Student: The target is gamma-aminobutyric acid receptor-associated protein: MKFVYKEEHPIEKRCSEGKKIRKKYPDRVPVIVEKAPKARIGDLDKKKYLVPSDLTVGQFYFLLRKRIHLRAEDALFFFVNNVIPPTSATMGQLYQEHHEEDFFLYIAYSDGSVYGL

The starting nanobody, numbered sequentially along its chain, is: EVQLVESGGGLVQPGGSLRLSCAASGFTFSDDDAIGWVRRAPGKGEELVAYLFIEANLTDYADSVKGRFTISADISKNTAYLQMNSLRVEDTAVYYCAKEKGFLSGEFDHWGQGTLVTVSS

Modelled complex:
């Protein structure tokens, strides 16, 4: 998956920042959230979030729906490594399994159930 | 002027209960806000013990206090609360109320002066 955050920030700076965040905030995980390509959905006002580790994916999903101003009937899907993560997992579990070499977890969101479509 | 004022601290025996309050002035808690309770014990660092995202009524707690502490807010009174039950000597600390700087930023920018909770027989 392609993220603008990686294009705008060199890997050395991302690694340094990710390590610093994990050391300073051990109960939180650093997450980059971006809209998937071709998605017809509202924008978030920022990309970087420090998310409590024991917050569930479903709870984070609910918070982001509010920030995007979605109606109850509007679809929202998360993608981590091109797959939809289970809503019952914690953000800490998702981070442990899928964080990248820069110590960030990358999540794309879309109104469609297939990334990039 | 932005202020958070904690109250409700004091001396309590182990197993007892206290309810802390955090009154905001100079700004109004909104549905988009998140509130934390942070404690600092002598010789220990800061610990975020409870977190509330107001609009979603979503809470998170440190493992050390899960099942014993409950965070809440009453927007109409511009006040947040921490109900502390089954208190232990280890809960002795100064408790601070704080407002998160921005949505899930991980940083708090408005802090109270703190209220002392002492758990002792």
């Amino acid at each position: 998956m392609k993220f603008v955050y990686k294009e705008e920030h060199p890997i050395e700076k991302r690694c340094s920042e990710g390590k610093k965040i994990r050391k300073k905030y051990p109960d939180r995980v650093p997450v980059i959230v971006e809209k998937a390509p071709k998605a017809r959905i509202g924008d978030l006002d920022k990309k970087k979030y420090l998310v409590p580790s024991d917050l569930t994916v479903g709870q984070f999903y609910f918070l982001l729906r509010k920030r995007i101003h979605l109606r109850a009937e509007d679809a929202l899907f998360f993608f981590v490594n091109n797959v939809i993560p289970p809503t019952s997992a914690t953000m800490g579990q998702l981070y442990q399994e899928h964080h990248e070499e820069d110590f960030f977890l990358y999540i794309a969101y879309s109104d469609g159930s297939v990334y990039g479509l | 002027e932005v202020q958070l004022v904690e109250s409700g601290g004091g001396l309590v025996q182990p197993g007892g209960s206290l309810r802390l309050s955090c009154a905001a002035s100079g700004f109004t808690f909104s549905d988009d806000d998140a509130i934390g309770w942070v404690r600092r014990a002598p010789g220990k660092g800061e610990e975020l013990v409870a977190y509330l995202f107001i609009e979603a009524n979503l809470t998170d707690y440190a493992d050390s206090v899960k099942g014993r502490f409950t965070i809440s807010a009453d927007i109409s009174k511009n006040t947040a609360y921490l109900q502390m039950n089954s208190l232990r000597v280890e809960d002795t600390a100064v408790y601070y109320c704080a407002k998160e700087k921005g949505f899930l930023s991980g940083e708090f920018d408005h802090w109270g002066q703190g209220t002392l909770v002492t758990v002792s027989s």

Tutor: All structures and rankings here come from computed predictions, not from measurements.

Student: What does L104D do in the binder's CDR3?

Tutor: It ranks far lower than the start. L104 rests against target Y49 and F60 and forms a backbone hydrogen bond with target L50. With aspartate, the binder cannot be placed reliably, probably because burying a charge among hydrophobic residues is costly. L104 stays.

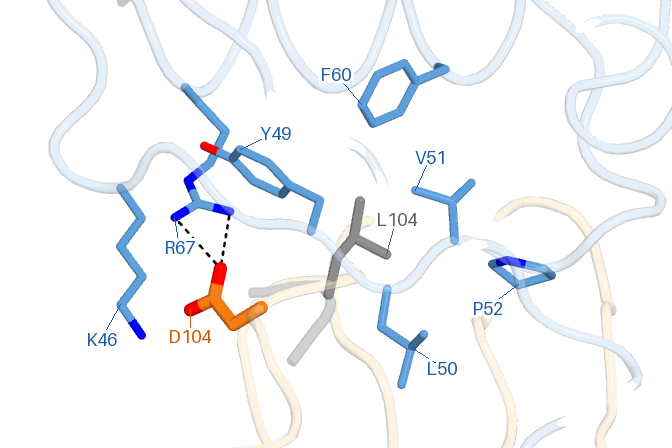
L104D, with the old side chain gray, the new one orange, and target residues including Y49, L50 and F60 blue. In every panel, a dashed line is a polar contact in that particular model; the discussion ignores those that don't recur across predictions.

Student: What about D32A+L58F, in CDR1 and CDR2?

Tutor: The pair comes out ahead in the prediction and becomes the best design so far. Position 32 only grazes target R67 either way. L58 touches target Q59 and L63, whereas F58 lies against P52, D54 and L55, and binder E55 and A56 now reach L63. The broad ring may suit that patch, though neither change is tested alone.

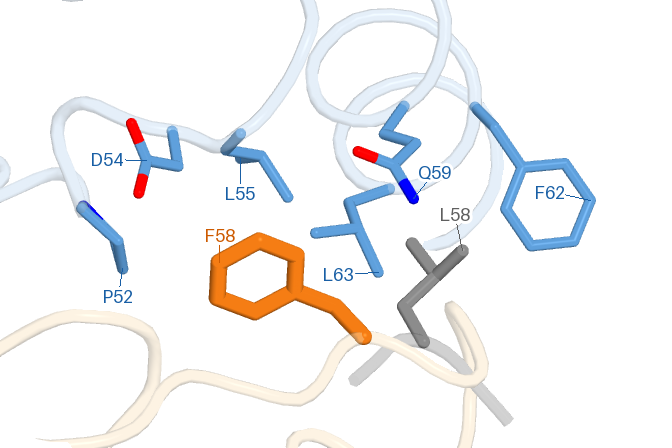
L58F beside target P52, D54, L55, Q59 and L63.

Student: And adding A56V+F103L, in CDR2 and CDR3?

Tutor: This ranks higher, and both changes carry forward. A56 touches only target L63, while valine also reaches Q59 and F62. L103 loses target L64 but keeps Y49, L63, R67 and a backbone hydrogen bond to K46. Binder G106 gains a backbone hydrogen bond to target Y25. Fuller coverage of the target helix may help, but the credit belongs to the pair.

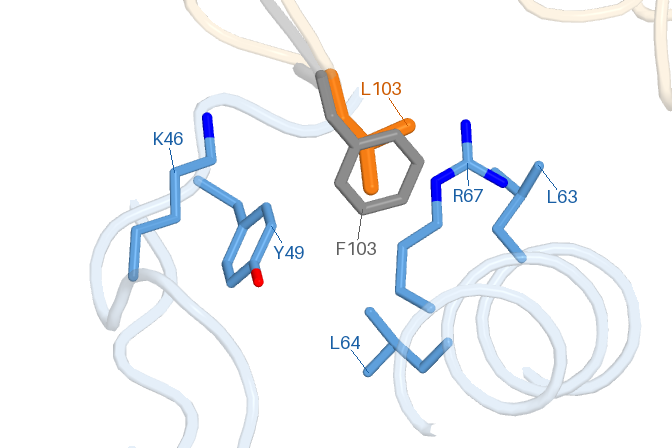
F103L among target K46, Y49, L63, L64 and R67.

Student: How does A32R+F58H fare?

Tutor: It comes out behind the best design so far. A32 has no lasting contact, whereas arginine brings a positive charge against target R67. H58 keeps target P52 and D54 but loses L55, and binder V56 loses target F62. Repulsion, reduced hydrophobic contact or both could be responsible.

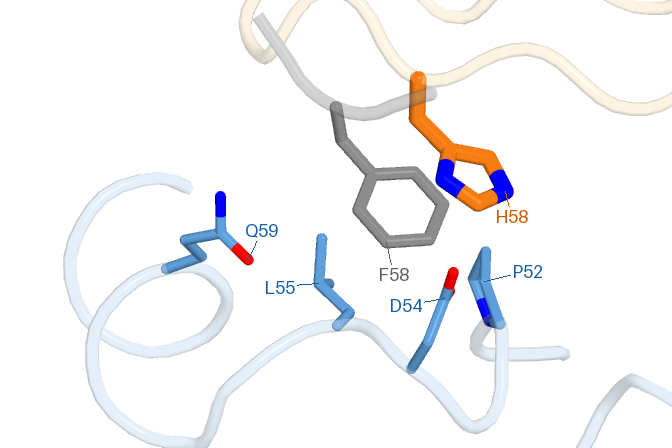
F58H near target P52, D54 and L55.

Student: What happens with F53I, in CDR2?

Tutor: It ranks higher and becomes the best design so far. Both side chains touch target L63. Elsewhere, binder L104 gains target V51, while G106 loses its bond to target Y25. A smaller, branched side chain may fit the helix better, although the contacts alone do not settle why.

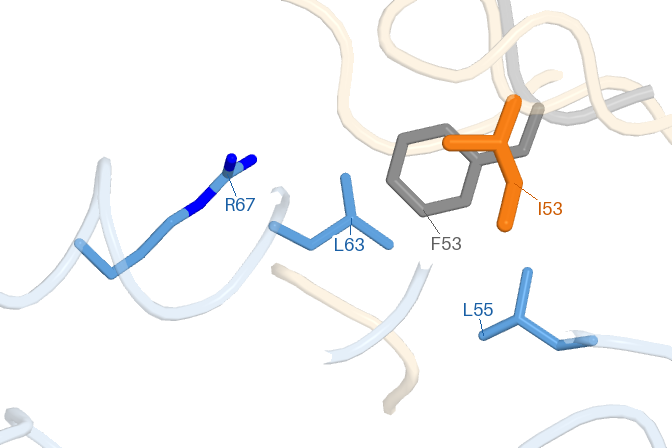
F53I beside target L55, L63 and R67.

Student: And V56I+F58H?

Tutor: That design ranks lower. I56 touches the same target residues as valine but lacks its backbone hydrogen bond to Q59. H58 adds a hydrogen bond to target D54, yet two salt bridges disappear: binder D33 with target R67, and binder E100 with target R28. Binder D60 and D63 also approach the like-charged target D27. These costs may outweigh the new bond.

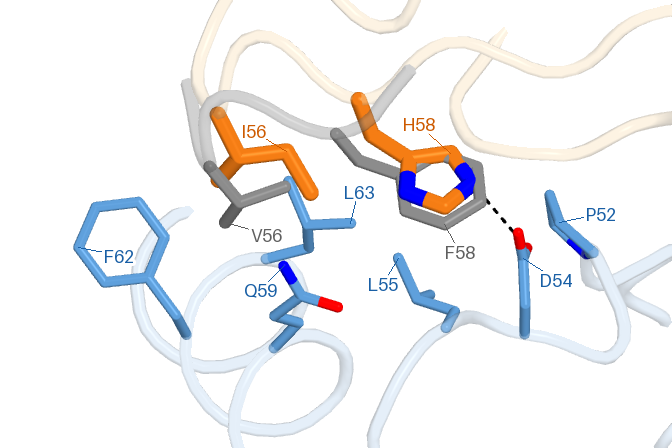
V56I+F58H with target P52, D54, Q59, F62 and L63.

Student: What about L104M+S105Y in CDR3?

Tutor: It falls far behind in the prediction. S105 only skims the target, while tyrosine engages Y25, R28 and L50. However, M104 gives up target V51 and F60, and the backbone pairing with L50 passes to binder residues 103 and 105. The loop appears to shift, trading its hydrophobic anchor for other contacts.

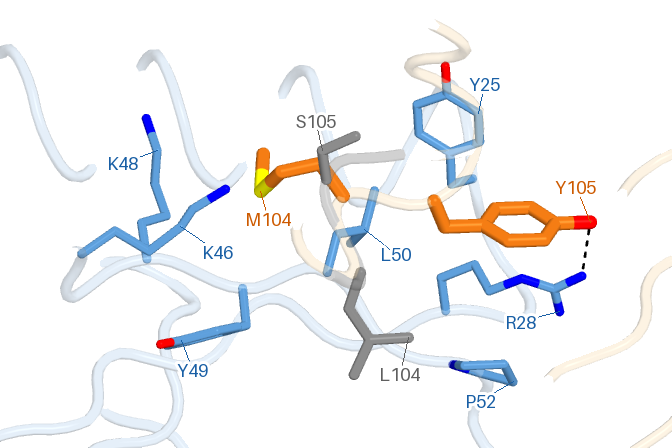
L104M+S105Y with target Y25, R28, K48, Y49 and L50.

Student: What does E100A do in that loop?

Tutor: The ranking stays about level, so E100 is retained. Alanine removes the salt bridge with target R28, and binder Y51 loses its contact with R28 too. Those interactions seem dispensable, perhaps because water competes well for charged groups.

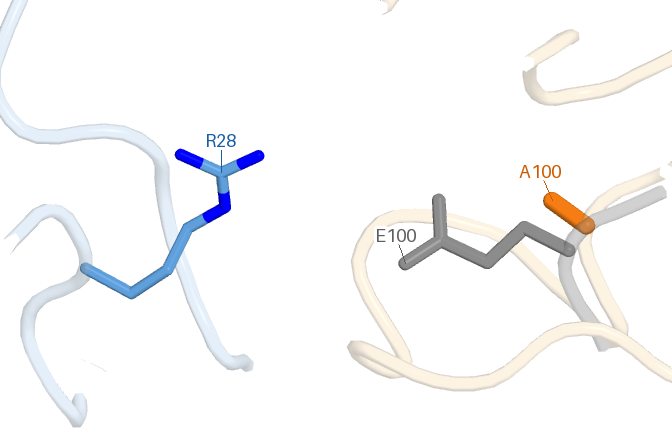
E100A beside target R28.

Student: And I53W?

Tutor: It ranks far lower. Tryptophan keeps target L63 and adds L55, but binder V56 loses L63, and binder L103 loses target Y49 and R67. Since isoleucine also outranks phenylalanine here, bulk at 53 probably disturbs how its neighbours fit.

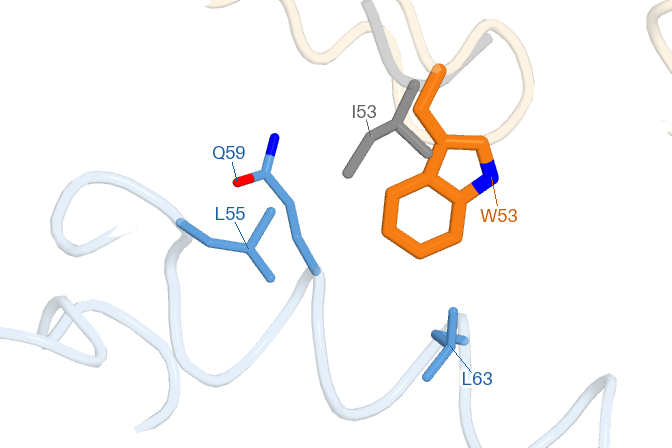
I53W near target L55, Q59 and L63.

Student: How does F58L+S105P compare?

Tutor: It comes out far behind, with no dependable model of the complex. Leucine removes the ring that covers target P52, D54 and L55, while proline constrains the backbone beside binder L104, which pairs with target L50. Either could hurt.

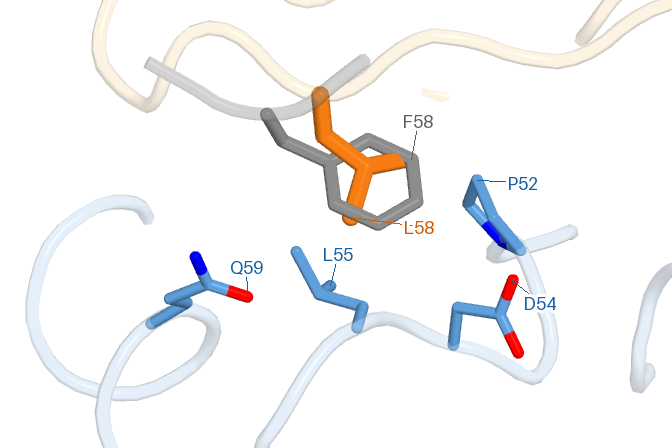
F58L with target P52, D54 and L55.

Student: What about V56H+G102A?

Tutor: This pair ranks far lower. H56 still touches target Q59, F62 and L63, and CDR3 position 102 still just brushes target K46. Binder L103 loses target Y49, but the contacts do not readily explain so large a drop.

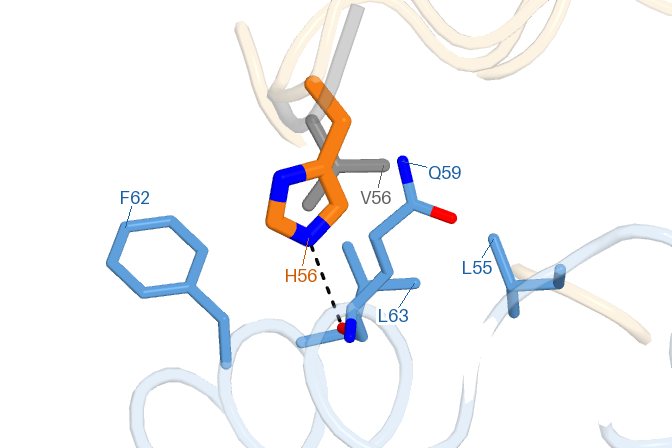
V56H beside target Q59, F62 and L63.

Student: And L104A+G106D?

Tutor: The prediction puts it far behind. Alanine loses leucine's packing against target Y49, V51 and F60, along with the backbone bond to L50. Binder L103 takes over L50 and F60 but abandons K46, Y49 and R67, while D106 settles against target Y25. Alanine seems too small to hold the loop in place, though D106 may contribute.

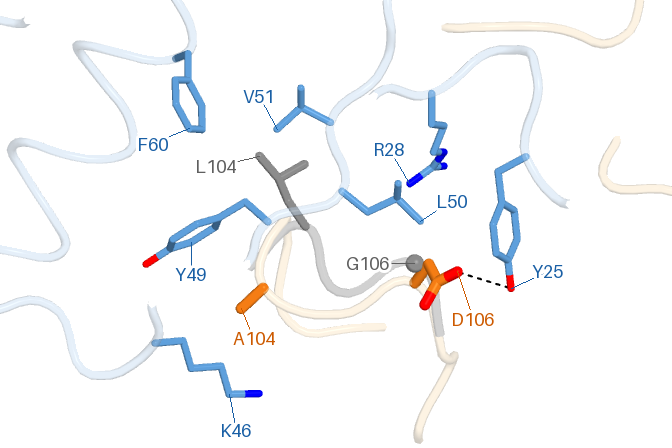
L104A+G106D among target Y25, Y49, L50, V51 and F60.

Student: What happens with E55R+L104G?

Tutor: It ranks far lower, and the binder's placement becomes uncertain. E55, in CDR2, forms a salt bridge with target K66, which arginine would be expected to repel. Glycine removes the hydrophobic side chain at 104 altogether. Their effects cannot be separated here.

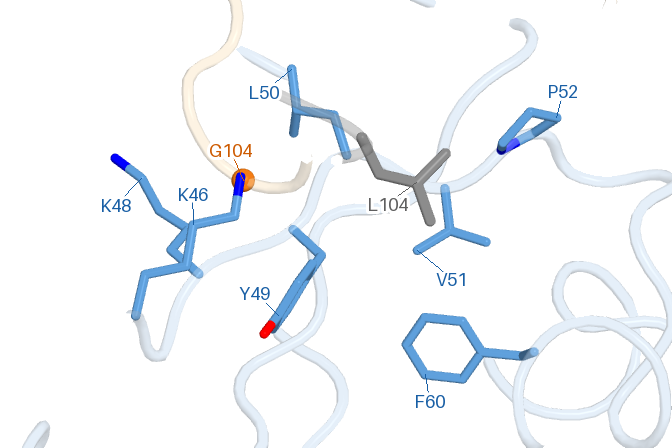
L104G, laid onto the earlier design's pose, with target Y49, L50, V51 and F60.

Student: And G106L alone?

Tutor: It comes out about even, so glycine stays. Leucine makes fuller contact with target Y25 and L50 and reaches R28, while binder E100 loses its salt bridge to R28. Extra packing here brings no evident benefit.

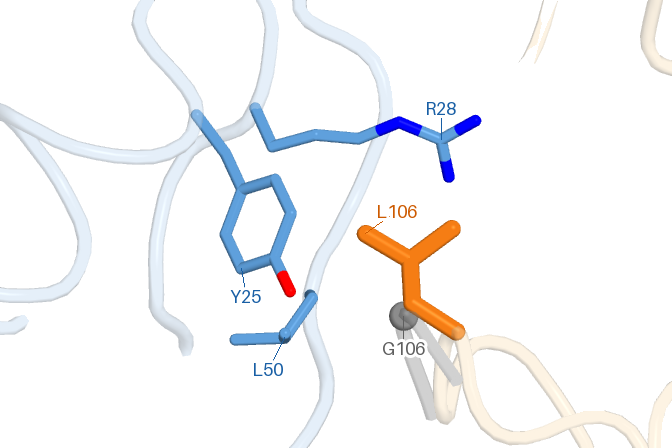
G106L beside target Y25, R28 and L50.

Student: How about Y51R+L103H?

Tutor: That lands far behind. CDR2 position 51 still touches target R28 and P52, but now puts a positive charge beside R28. H103 gains a hydrogen bond to target D45 while losing Y49 and L63. Repulsion and lost hydrophobic packing are both plausible causes.

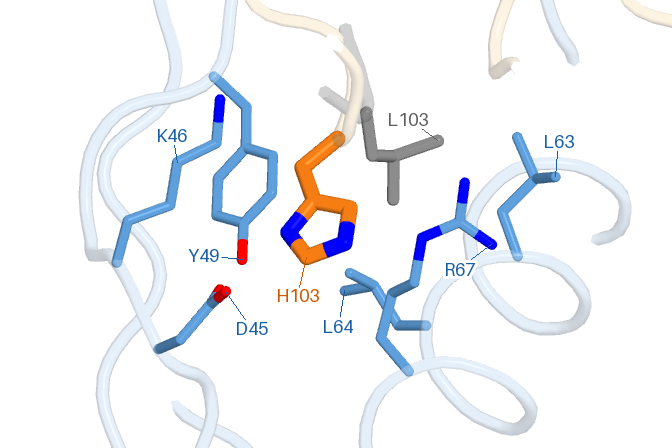
L103H among target D45, K46, Y49, L63 and R67.

Student: What does E55D+L103Y do?

Tutor: It ranks lower. D55 preserves the salt bridge with target K66, and Y103 keeps leucine's contacts while adding a hydrogen bond to the backbone of target L63. However, binder D33 loses its bridge to target R67, and binder L104 loses target V51, suggesting a less comfortable fit nearby.

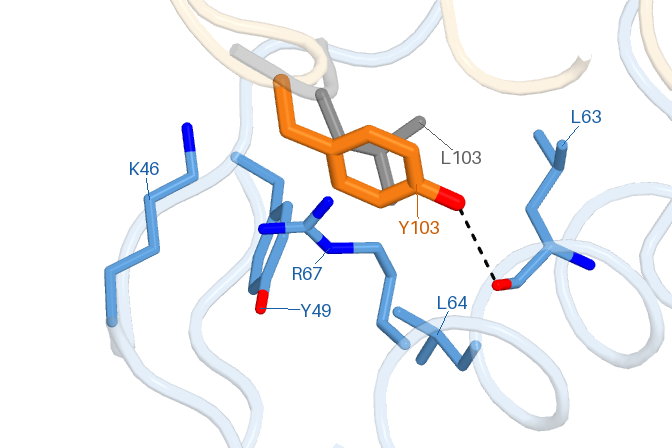
L103Y with target K46, Y49, L63 and R67.

Student: And V56S+S105F?

Tutor: It comes out far behind, without a trustworthy bound arrangement. Serine offers less hydrophobic surface than valine to target F62 and L63, and phenylalanine adds bulk beside the backbone pairing with target L50. Both explanations are tentative.

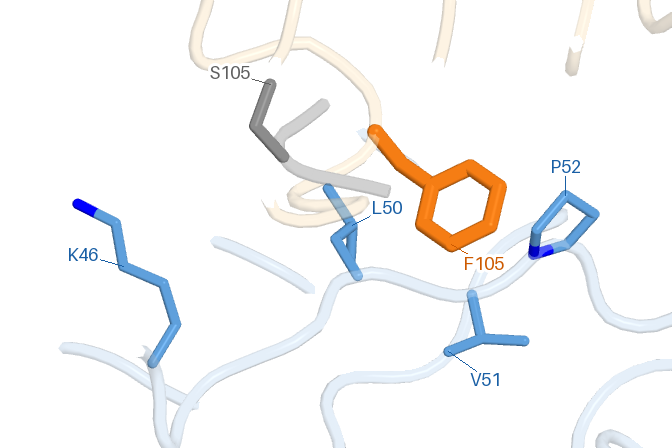
S105F near target K46, L50, V51 and P52.

Student: What about D33Q+I53W?

Tutor: This design ranks far lower. Glutamine in CDR1 loses the salt bridge with target R67. W53 still touches target L63, but binder L103 again loses target Y49. I53W alone already causes a large drop, so the cost of D33Q is unclear.

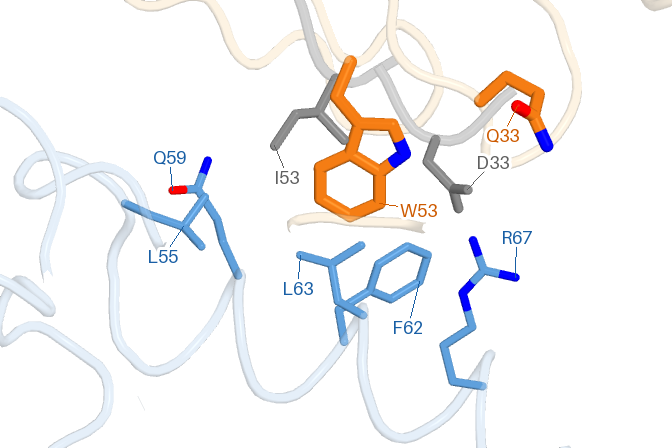
D33Q+I53W with target L55, L63 and R67.

Student: How does F58L+L104F fare?

Tutor: It falls far behind in the prediction. F104 keeps leucine's contacts and extends to target P52, L55 and L63. Meanwhile, L58 retains only L55, binder V56 loses its bond to target Q59, and binder L103 loses target Y49. The ring at 104 may crowd its neighbours, or the ring at 58 may be missed.

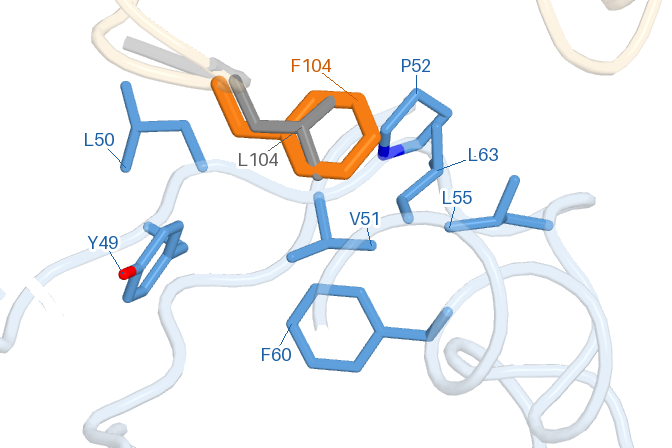
L104F among target Y49, V51, P52, L55, F60 and L63.

Student: Which design is best overall?

Tutor: The one carrying D32A+F53I+A56V+L58F+F103L, which ranks far higher than the start and has a confidently predicted interface: EVQLVESGGGLVQPGGSLRLSCAASGFTFSDADAIGWVRRAPGKGEELVAYLIIEVNFTDYADSVKGRFTISADISKNTAYLQMNSLRVEDTAVYYCAKEKGLLSGEFDHWGQGTLVTVSS

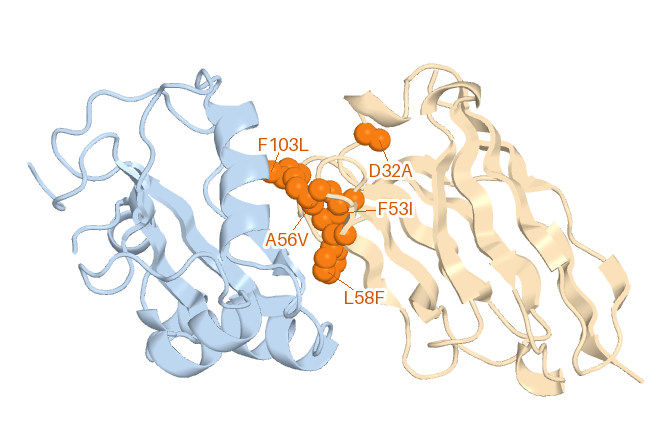
The whole final complex, with the target pale blue, the binder pale orange and side chains that differ from the start as orange spheres.

Student: What does this target want from a binder?

Tutor: The predictions favor a hydrophobic interface built from CDR3 and CDR2. Leucine at binder 104 sits against target Y49, V51 and F60, with its backbone paired to L50, and every design replacing it ranks far lower. Isoleucine at 53, valine at 56 and leucine at 103 gather around target L63, while phenylalanine at 58 covers target P52, D54 and L55. The evidence for 56, 58 and 103 comes from paired changes.

Acidic binder residues at 33, 55 and 100 meet target R67, K66 and R28, although the bridge from 100 appears optional. The predictions argue against aspartate at 104 and bulky rings at 53 and, less certainly, against tiny residues at 104, polar replacements at 56, 58 and 103, and positive charges beside the target's basic residues. They favor side chains that fit together over those that simply add contacts.